Designing a minibinder against a cyclic diguanosine monophosphate-binding protein

The surface this binder covers consists of an exposed strand edge and the helices beside it, largely nonpolar with charged residues around the rim. It belongs to a cyclic diguanosine monophosphate-binding protein from Pseudomonadota, possibly one domain of it. Nothing here is measured: structures and binding outcomes alike are computed predictions.

Target: MAVNKRVHSMTDSPADRRRFKRIAFDAKTDLKQGDQTWKVQLVDISLKGLLIERPDPWNGDQAQPFEVDIILSNDAYVKMDVKITHDNNRQLGFVCRHIGLESISHLKRLVVLNLGDPEELDRELAALIELQG

Starting binder, 75 residues: QEEEEDFYFYFDEEEDGEFVFSFFPRREYAGSPEARRLQRRFATVLRKFLRGDPEFETPRDVRREFRKLRREYRQ

In silico complex, binder last:
Amino acid sequence: MAVNKRVHSMTDSPADRRRFKRIAFDAKTDLKQGDQTWKVQLVDISLKGLLIERPDPWNGDQAQPFEVDIILSNDAYVKMDVKITHDNNRQLGFVCRHIGLESISHLKRLVVLNLGDPEELDRELAALIELQG
Amino acid sequence: QEEEEDFYFYFDEEEDGEFVFSFFPRREYAGSPEARRLQRRFATVLRKFLRGDPEFETPRDVRREFRKLRREYRQ
Repeated sequence: MAVNKRVHSMTDSPADRRRFKRIAFDAKTDLKQGDQTWKVQLVDISLKGLLIERPDPWNGDQAQPFEVDIILSNDAYVKMDVKITHDNNRQLGFVCRHIGLESISHLKRLVVLNLGDPEELDRELAALIELQG
Repeated sequence: QEEEEDFYFYFDEEEDGEFVFSFFPRREYAGSPEARRLQRRFATVLRKFLRGDPEFETPRDVRREFRKLRREYRQ
């Protein structure tokens, strides 16, 4: 299967403020709230949050938190508690509120598997350490 | 306000022994300088883990070090 994986993306735009650049991937992703579950398309993910395509139909309570489950393999999950930060262009953006240590370890694997730069996660964490000051 | 992109992070152990990484808007977190230093040490260990440092190959290695650092800090 020869996908379009070596075509260069546009990353030199002056308006691109991507501290947390991410590559889309096709992992099964569930968005949950209370007893509701939506199967969603993940657009990107980082330690700070994620972006999904808004489900259709969509009736989530955007004032309340959600849980995200991303299934990578039989024994690799990323679980996050998140809150919506924006809803536009048929996409929902979330900020991470809580993520466990094992999910962080699997997130690194996600970035590598989707042709992401593994050093990007390192730079992200280095930046967070500096803010801790 | 709407450009509040920077978050303070905090690692803590939950009641079941799981370490959880939490994000707070930077303005809301005002822990002591000593507590912030401990959090930076936690984050440094996490960074080594994410970089593939042989000393920290698994989440269990990281949790062990977190508990050690916390114990030393309280001494």

The binder's second strand pairs with target R97, I99 and L101. Its first helix lies against the target helices carrying I104 and L125, and its second helix reaches target L101 and E102. Every step edits the incumbent, the best design so far. Residues are the binder's unless marked as the target's.

1. Problem: True or false: Y8->L with L46->F would outperform the starting design. Solution: False, it is predicted to underperform. In the first strand, L8 keeps the tyrosine's contact with target Q132. In the first helix, F46 still meets target I104 but trades target L125 for L101 and I129. The pose shifts, and F23 leaves target L47. The larger ring may disturb the fit, though neither edit is tested alone.

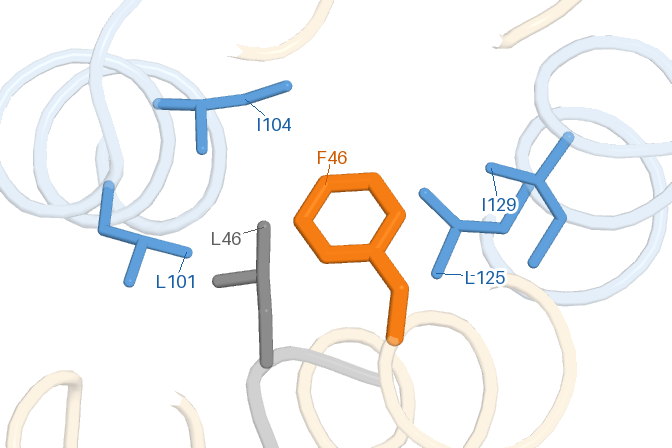
L46->F near target L101, I104, L125 and I129, with the old side chain gray, the new one orange and the target's residues blue. Dashes in these pictures mark polar contacts in a single prediction; the text goes by what most predictions agree on, which may be fewer bonds.

2. Problem: Rate A43->L as a modification to binding. Solution: Beneficial, by prediction. This first-helix alanine reaches only target I129, whereas leucine also meets target L125 and L128. The longer side chain probably fills spare room on a nonpolar patch, outweighing F9's lost contact with target I129. The incumbent now carries L43.

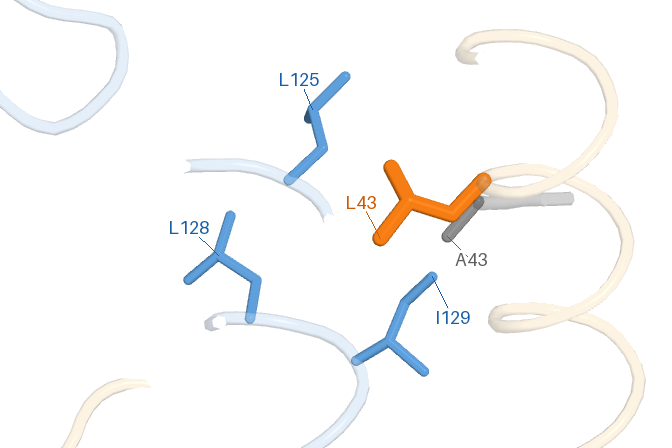
A43->L beside target L125, L128 and I129.

3. Problem: How do F21->L, F23->P and A30->R change binding? Solution: They erode predicted binding severely. Both second-strand phenylalanines lie against target L47 and L128, and their backbones hydrogen-bond to target I99 and R97 respectively. Neither replacement holds a steady contact, and the pose shifts until the first strand pairs with the target instead. Loop position 30 stays clear of the target. Proline, which lacks a backbone NH, is a plausible cause.

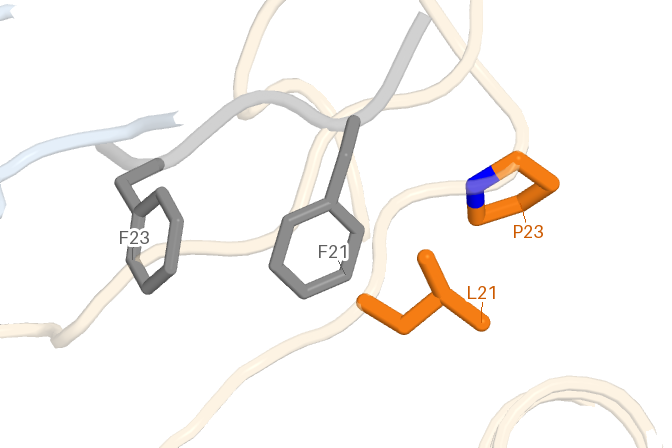
F21->L and F23->P, with the old binder laid onto the new pose and no target residue near enough to draw.

4. Problem: Would P59->L disrupt binding? Solution: No, modelled binding looks undisturbed. In the second helix, leucine keeps the proline's contacts with target L101 and E102 and adds target S105. F19 gains target L101 while L46 loses target L125, so the changes may cancel. The incumbent stays.

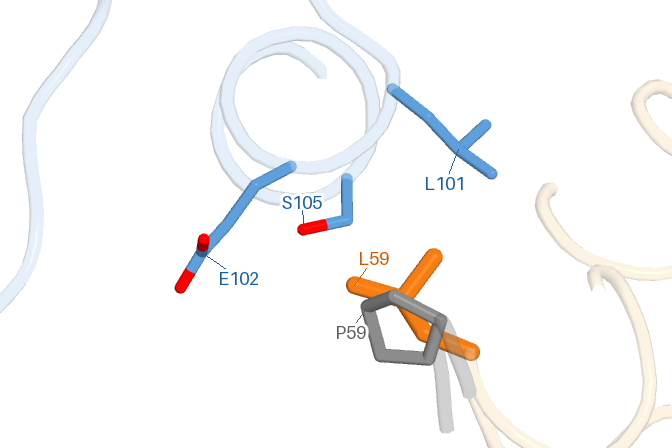
P59->L beside target L101, E102 and S105.

5. Problem: True or false: E3->L with F19->S would beat the incumbent. Solution: False, it is predicted to fall far short. Loop position 3 has no steady target contact either way. F19, in the second strand, makes a backbone hydrogen bond with target L101 that disappears with serine. The pose shifts, and F9 leaves target L128 and Q132. The ring may help hold the strand in position, although the paired edit leaves this uncertain.

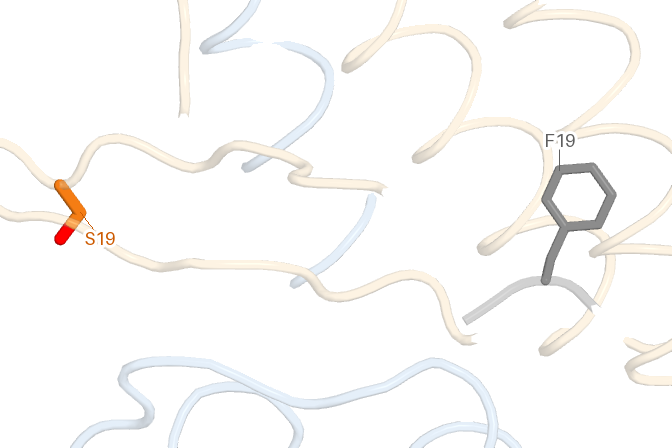
F19->S, with the old binder laid onto the new pose and no target residue within drawing range.

6. Problem: Rate the combination of F21->L and F23->P. Solution: Very harmful, in the prediction. The binder adopts a different pose, losing the backbone bonds to target I99 and R97. L21 only grazes target L128, and P23 finds no lasting contact. These second-strand edits therefore suffice for a loss like step 3's, without A30->R.

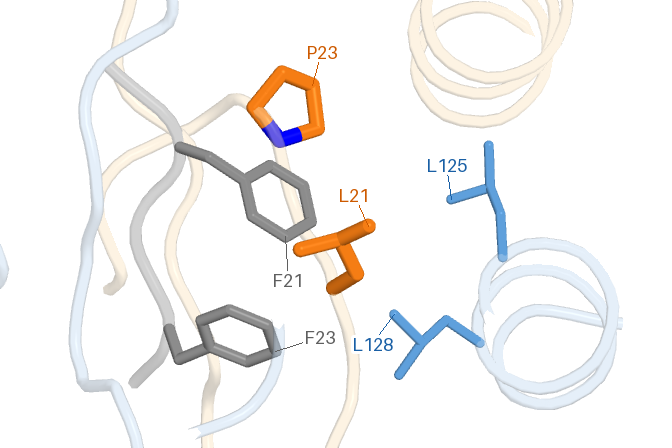
F21->L and F23->P near target L125 and L128, with the old binder laid onto the new pose.

7. Problem: What do E4->L and P59->L do to binding? Solution: They boost predicted binding. In the N-terminal loop, E4 has no steady contact, but leucine settles against target K48 and L128. L59 again adds target S105, and F11 and F19 gain target L101. Since P59->L alone ties, the new nonpolar contact at position 4 probably makes the difference, perhaps with help from L59. Both edits join the incumbent.

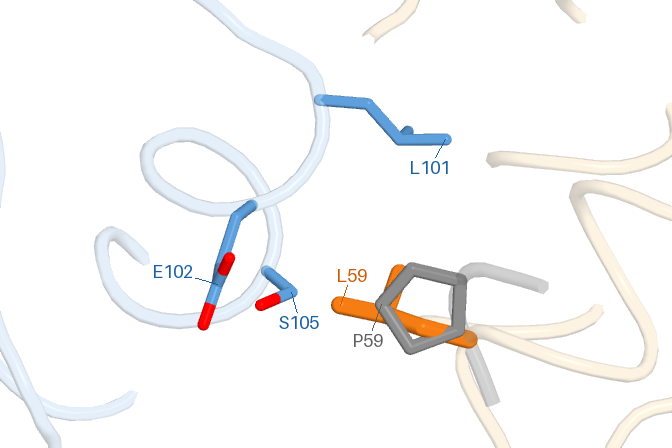
P59->L with target L101, E102 and S105.

8. Problem: Would F21->K disrupt binding? Solution: Yes, predicted binding is badly disrupted, and no reliable pose emerges. From the second strand, F21 nestles among target L47, I99, I104 and L128. Lysine would put a charge in this oily pocket with no partner to neutralize it, which likely explains the loss.

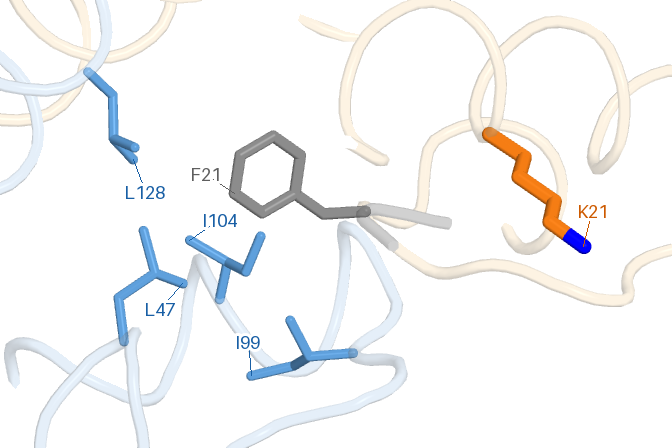
F21->K with target L47, I99, I104 and L128, the variant laid onto the earlier design's pose.

9. Problem: True or false: E18->K with R63->K would outperform the incumbent. Solution: False, it is expected to underperform. E18, in the second strand, sits near the like charge of target E102, but it also hydrogen-bonds to the backbone of target L101 and E102. K18 makes no steady contact. In the second helix, R63 only brushes those residues, while K63 rests on target L101 and forms a salt bridge with target E102. The lost backbone bonds may matter more than the better charge pairing.

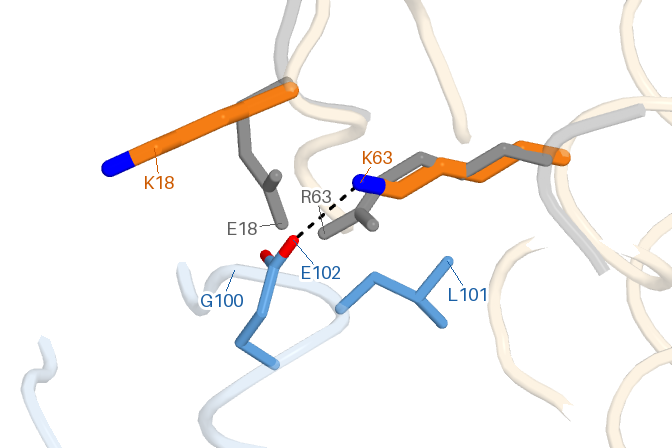
R63->K and E18->K around target G100, L101 and E102.

10. Problem: Rate F21->Y together with F23->W. Solution: Harmful, according to the prediction. Both second-strand backbone bonds survive. Y21 loses target I104, while W23 adds target K48 and L128 to the phenylalanine's contacts with target L47 and C96. L4 loses target L128. The bulkier ring may crowd it out, or the tyrosine hydroxyl may suit the pocket poorly.

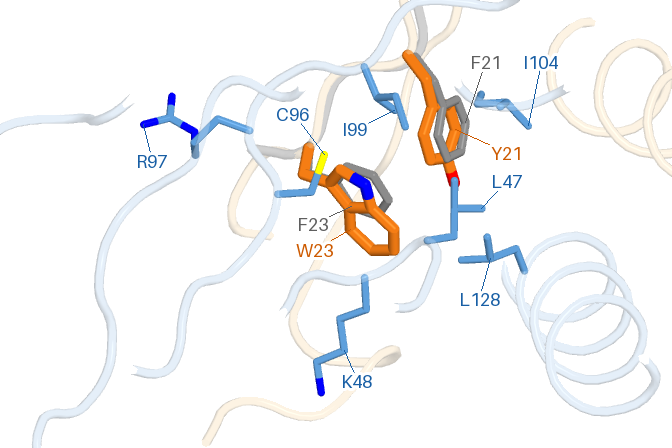
F21->Y and F23->W among target L47, K48, C96, R97, I99, I104 and L128.

11. Problem: How do F19->D, F23->I and R27->L affect binding? Solution: They sharply erode computed binding. D19 and I23 keep their strand pairing, but D19 loses side-chain contact with target L101 and I23 no longer reaches target L47. Loop position 27 stays off the target, and F9 lets go of target Q132. No edit is isolated, but backbone pairing seems insufficient without the nonpolar packing around it.

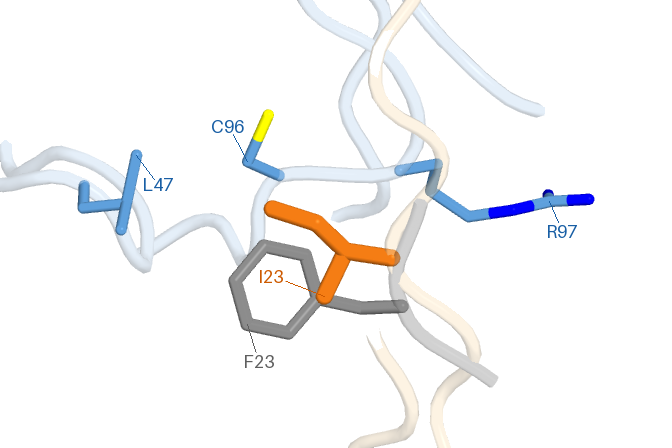
F23->I near target L47, C96 and R97.

12. Problem: Would Y8->F disrupt binding? Solution: No, predicted binding is about the same. In the incumbent, this first-strand tyrosine has no steady target contact, whereas phenylalanine touches target Q132. A ring against a polar rim residue apparently adds little, and Y8 stays.

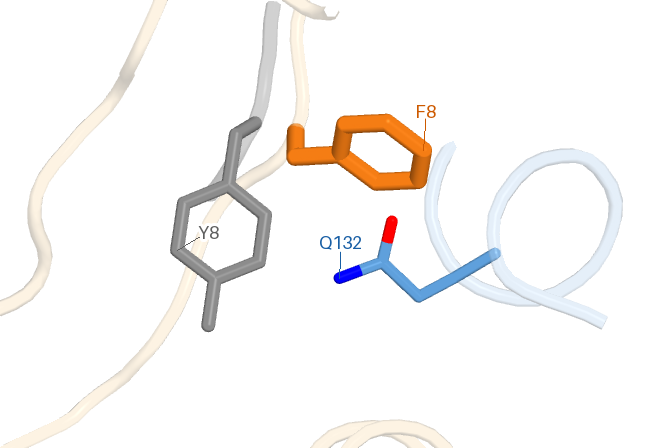
Y8->F beside target Q132.

13. Problem: True or false: F21->Y with S22->N would beat the incumbent. Solution: False, it is predicted to do far worse. Y21 retains all the phenylalanine's contacts. Next along the strand, N22 keeps the serine's hydrogen bond to target H98 and also leans against that residue. The contacts do not explain the drop. Burying the tyrosine hydroxyl is a possible cost shared with step 10.

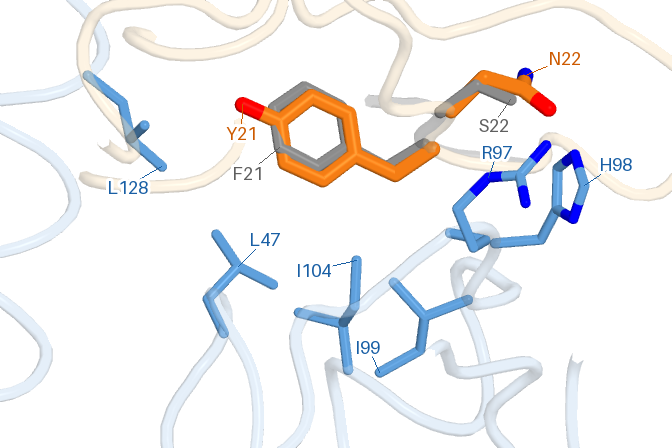
F21->Y and S22->N among target L47, R97, H98, I99, I104 and L128.

14. Problem: Rate F21->I combined with L43->F. Solution: Harmful to modelled binding. I21 keeps the strand bond to target I99, but its side chain meets only target I104, giving up target L47, I99 and L128. In the first helix, F43 keeps target L128 and I129 and adds target Q132. Isoleucine, branched close to the backbone, may fill the pocket poorly, though F43 could also contribute.

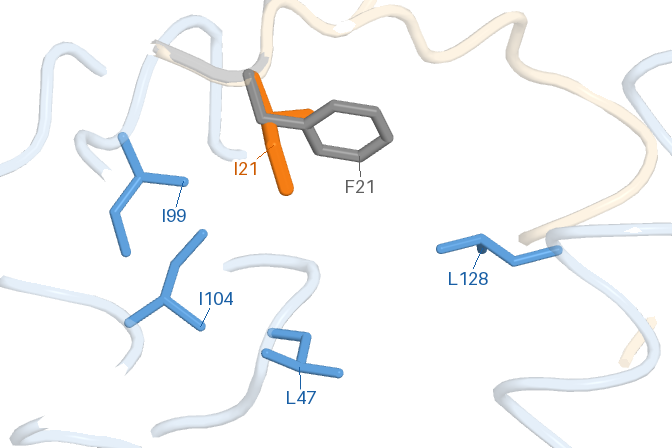
F21->I with target L47, I99, I104 and L128.

15. Problem: How do E2->F, E15->P and F21->L change binding? Solution: They boost predicted binding. In the N-terminal loop, E2 only skims target K48, whereas F2 lies against target K48 and V95. Loop position 15 remains away from the target. L21 loses target L128 but keeps target L47, I99 and I104, along with its backbone bond. The credit cannot be divided, but leucine is tolerated here, which points to P23 in steps 3 and 6. All these edits enter the incumbent.

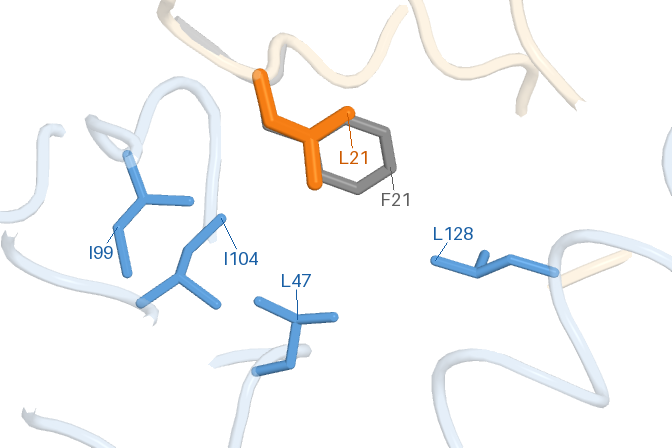
F21->L among target L47, I99, I104 and L128.

16. Problem: Would V62->F disrupt binding? Solution: Yes, binding is predicted to weaken. Either side chain reaches target L101 from the second helix. With the ring present, however, F11 leaves target L101 and I104, and E18 loses its bond to the backbone of target L101. The extra bulk probably crowds these neighbours.

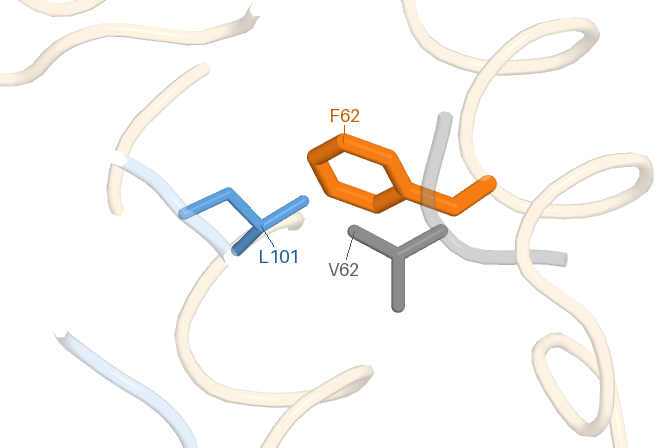
V62->F beside target L101.

17. Problem: True or false: F2->Y, E18->Y and L43->R together would outperform the incumbent. Solution: False, predicted binding is far poorer, with no dependable pose. The edits add a hydroxyl to the loop ring against target K48 and V95, remove the strand carboxylate that bonds to the target backbone, and bring a charge to the helix position facing target L125, L128 and I129. That last change looks costly, but none is isolated.

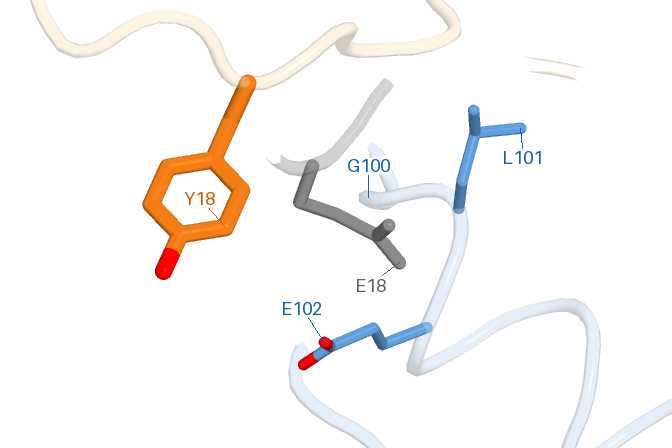
E18->Y near target G100, L101 and E102.

18. Problem: Rate L46->S as a modification to binding. Solution: Very harmful, by prediction, leaving no trustworthy pose. In the incumbent, L46 extends from the first helix onto target L101 and I104. Small, polar serine probably leaves a gap there and may weaken the helix. With step 1, this suggests a medium-sized nonpolar side chain fits best.

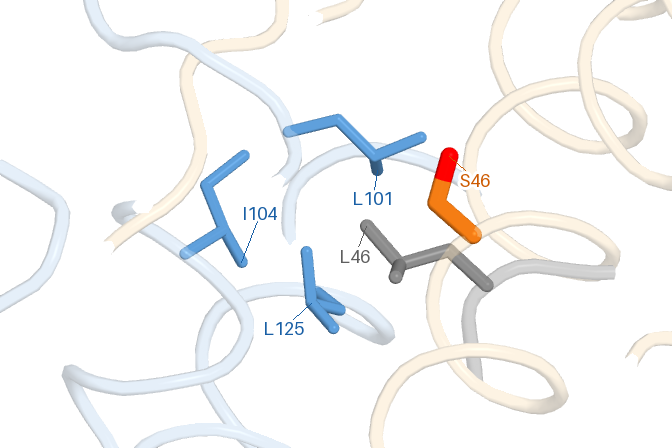
L46->S with target L101, I104 and L125, the variant laid onto the earlier design's pose.

The best design overall comes from step 15 and carries E2->F, E4->L, E15->P, F21->L, A43->L and P59->L. It is predicted to bind far better than the start, with a confidently modelled interface.

Final binder: QFELEDFYFYFDEEPDGEFVLSFFPRREYAGSPEARRLQRRFLTVLRKFLRGDPEFETLRDVRREFRKLRREYRQ

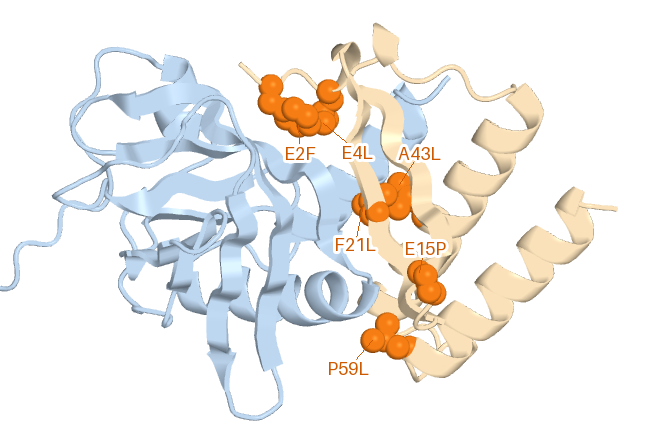
The whole final complex, with the target pale blue, the binder pale orange and side chains that differ from the start as orange spheres.

For this target, the predictions favor an intact strand pairing from binder positions 19, 21 and 23 to target L101, I99 and R97, surrounded by well-fitting nonpolar side chains. They favor phenylalanine at 19 and 23, and leucine or phenylalanine at 21, in the pocket lined by target L47, I99 and I104. Leucine suits 43, against target L125, L128 and I129, and 46, against target L101 and I104. Nonpolar residues at 2 and 4 appear to extend the interface. At the rim, the best design retains E18 and S22 for hydrogen bonds, and R47 and R51 for salt bridges with target D122.

The predictions argue against a charge at 21, serine at 46 and a bulky ring at 62. Less certainly, since the edits come in combination, they discourage proline at 23, small polar residues at 19, tyrosine or isoleucine at 21, arginine at 43 and replacing E18.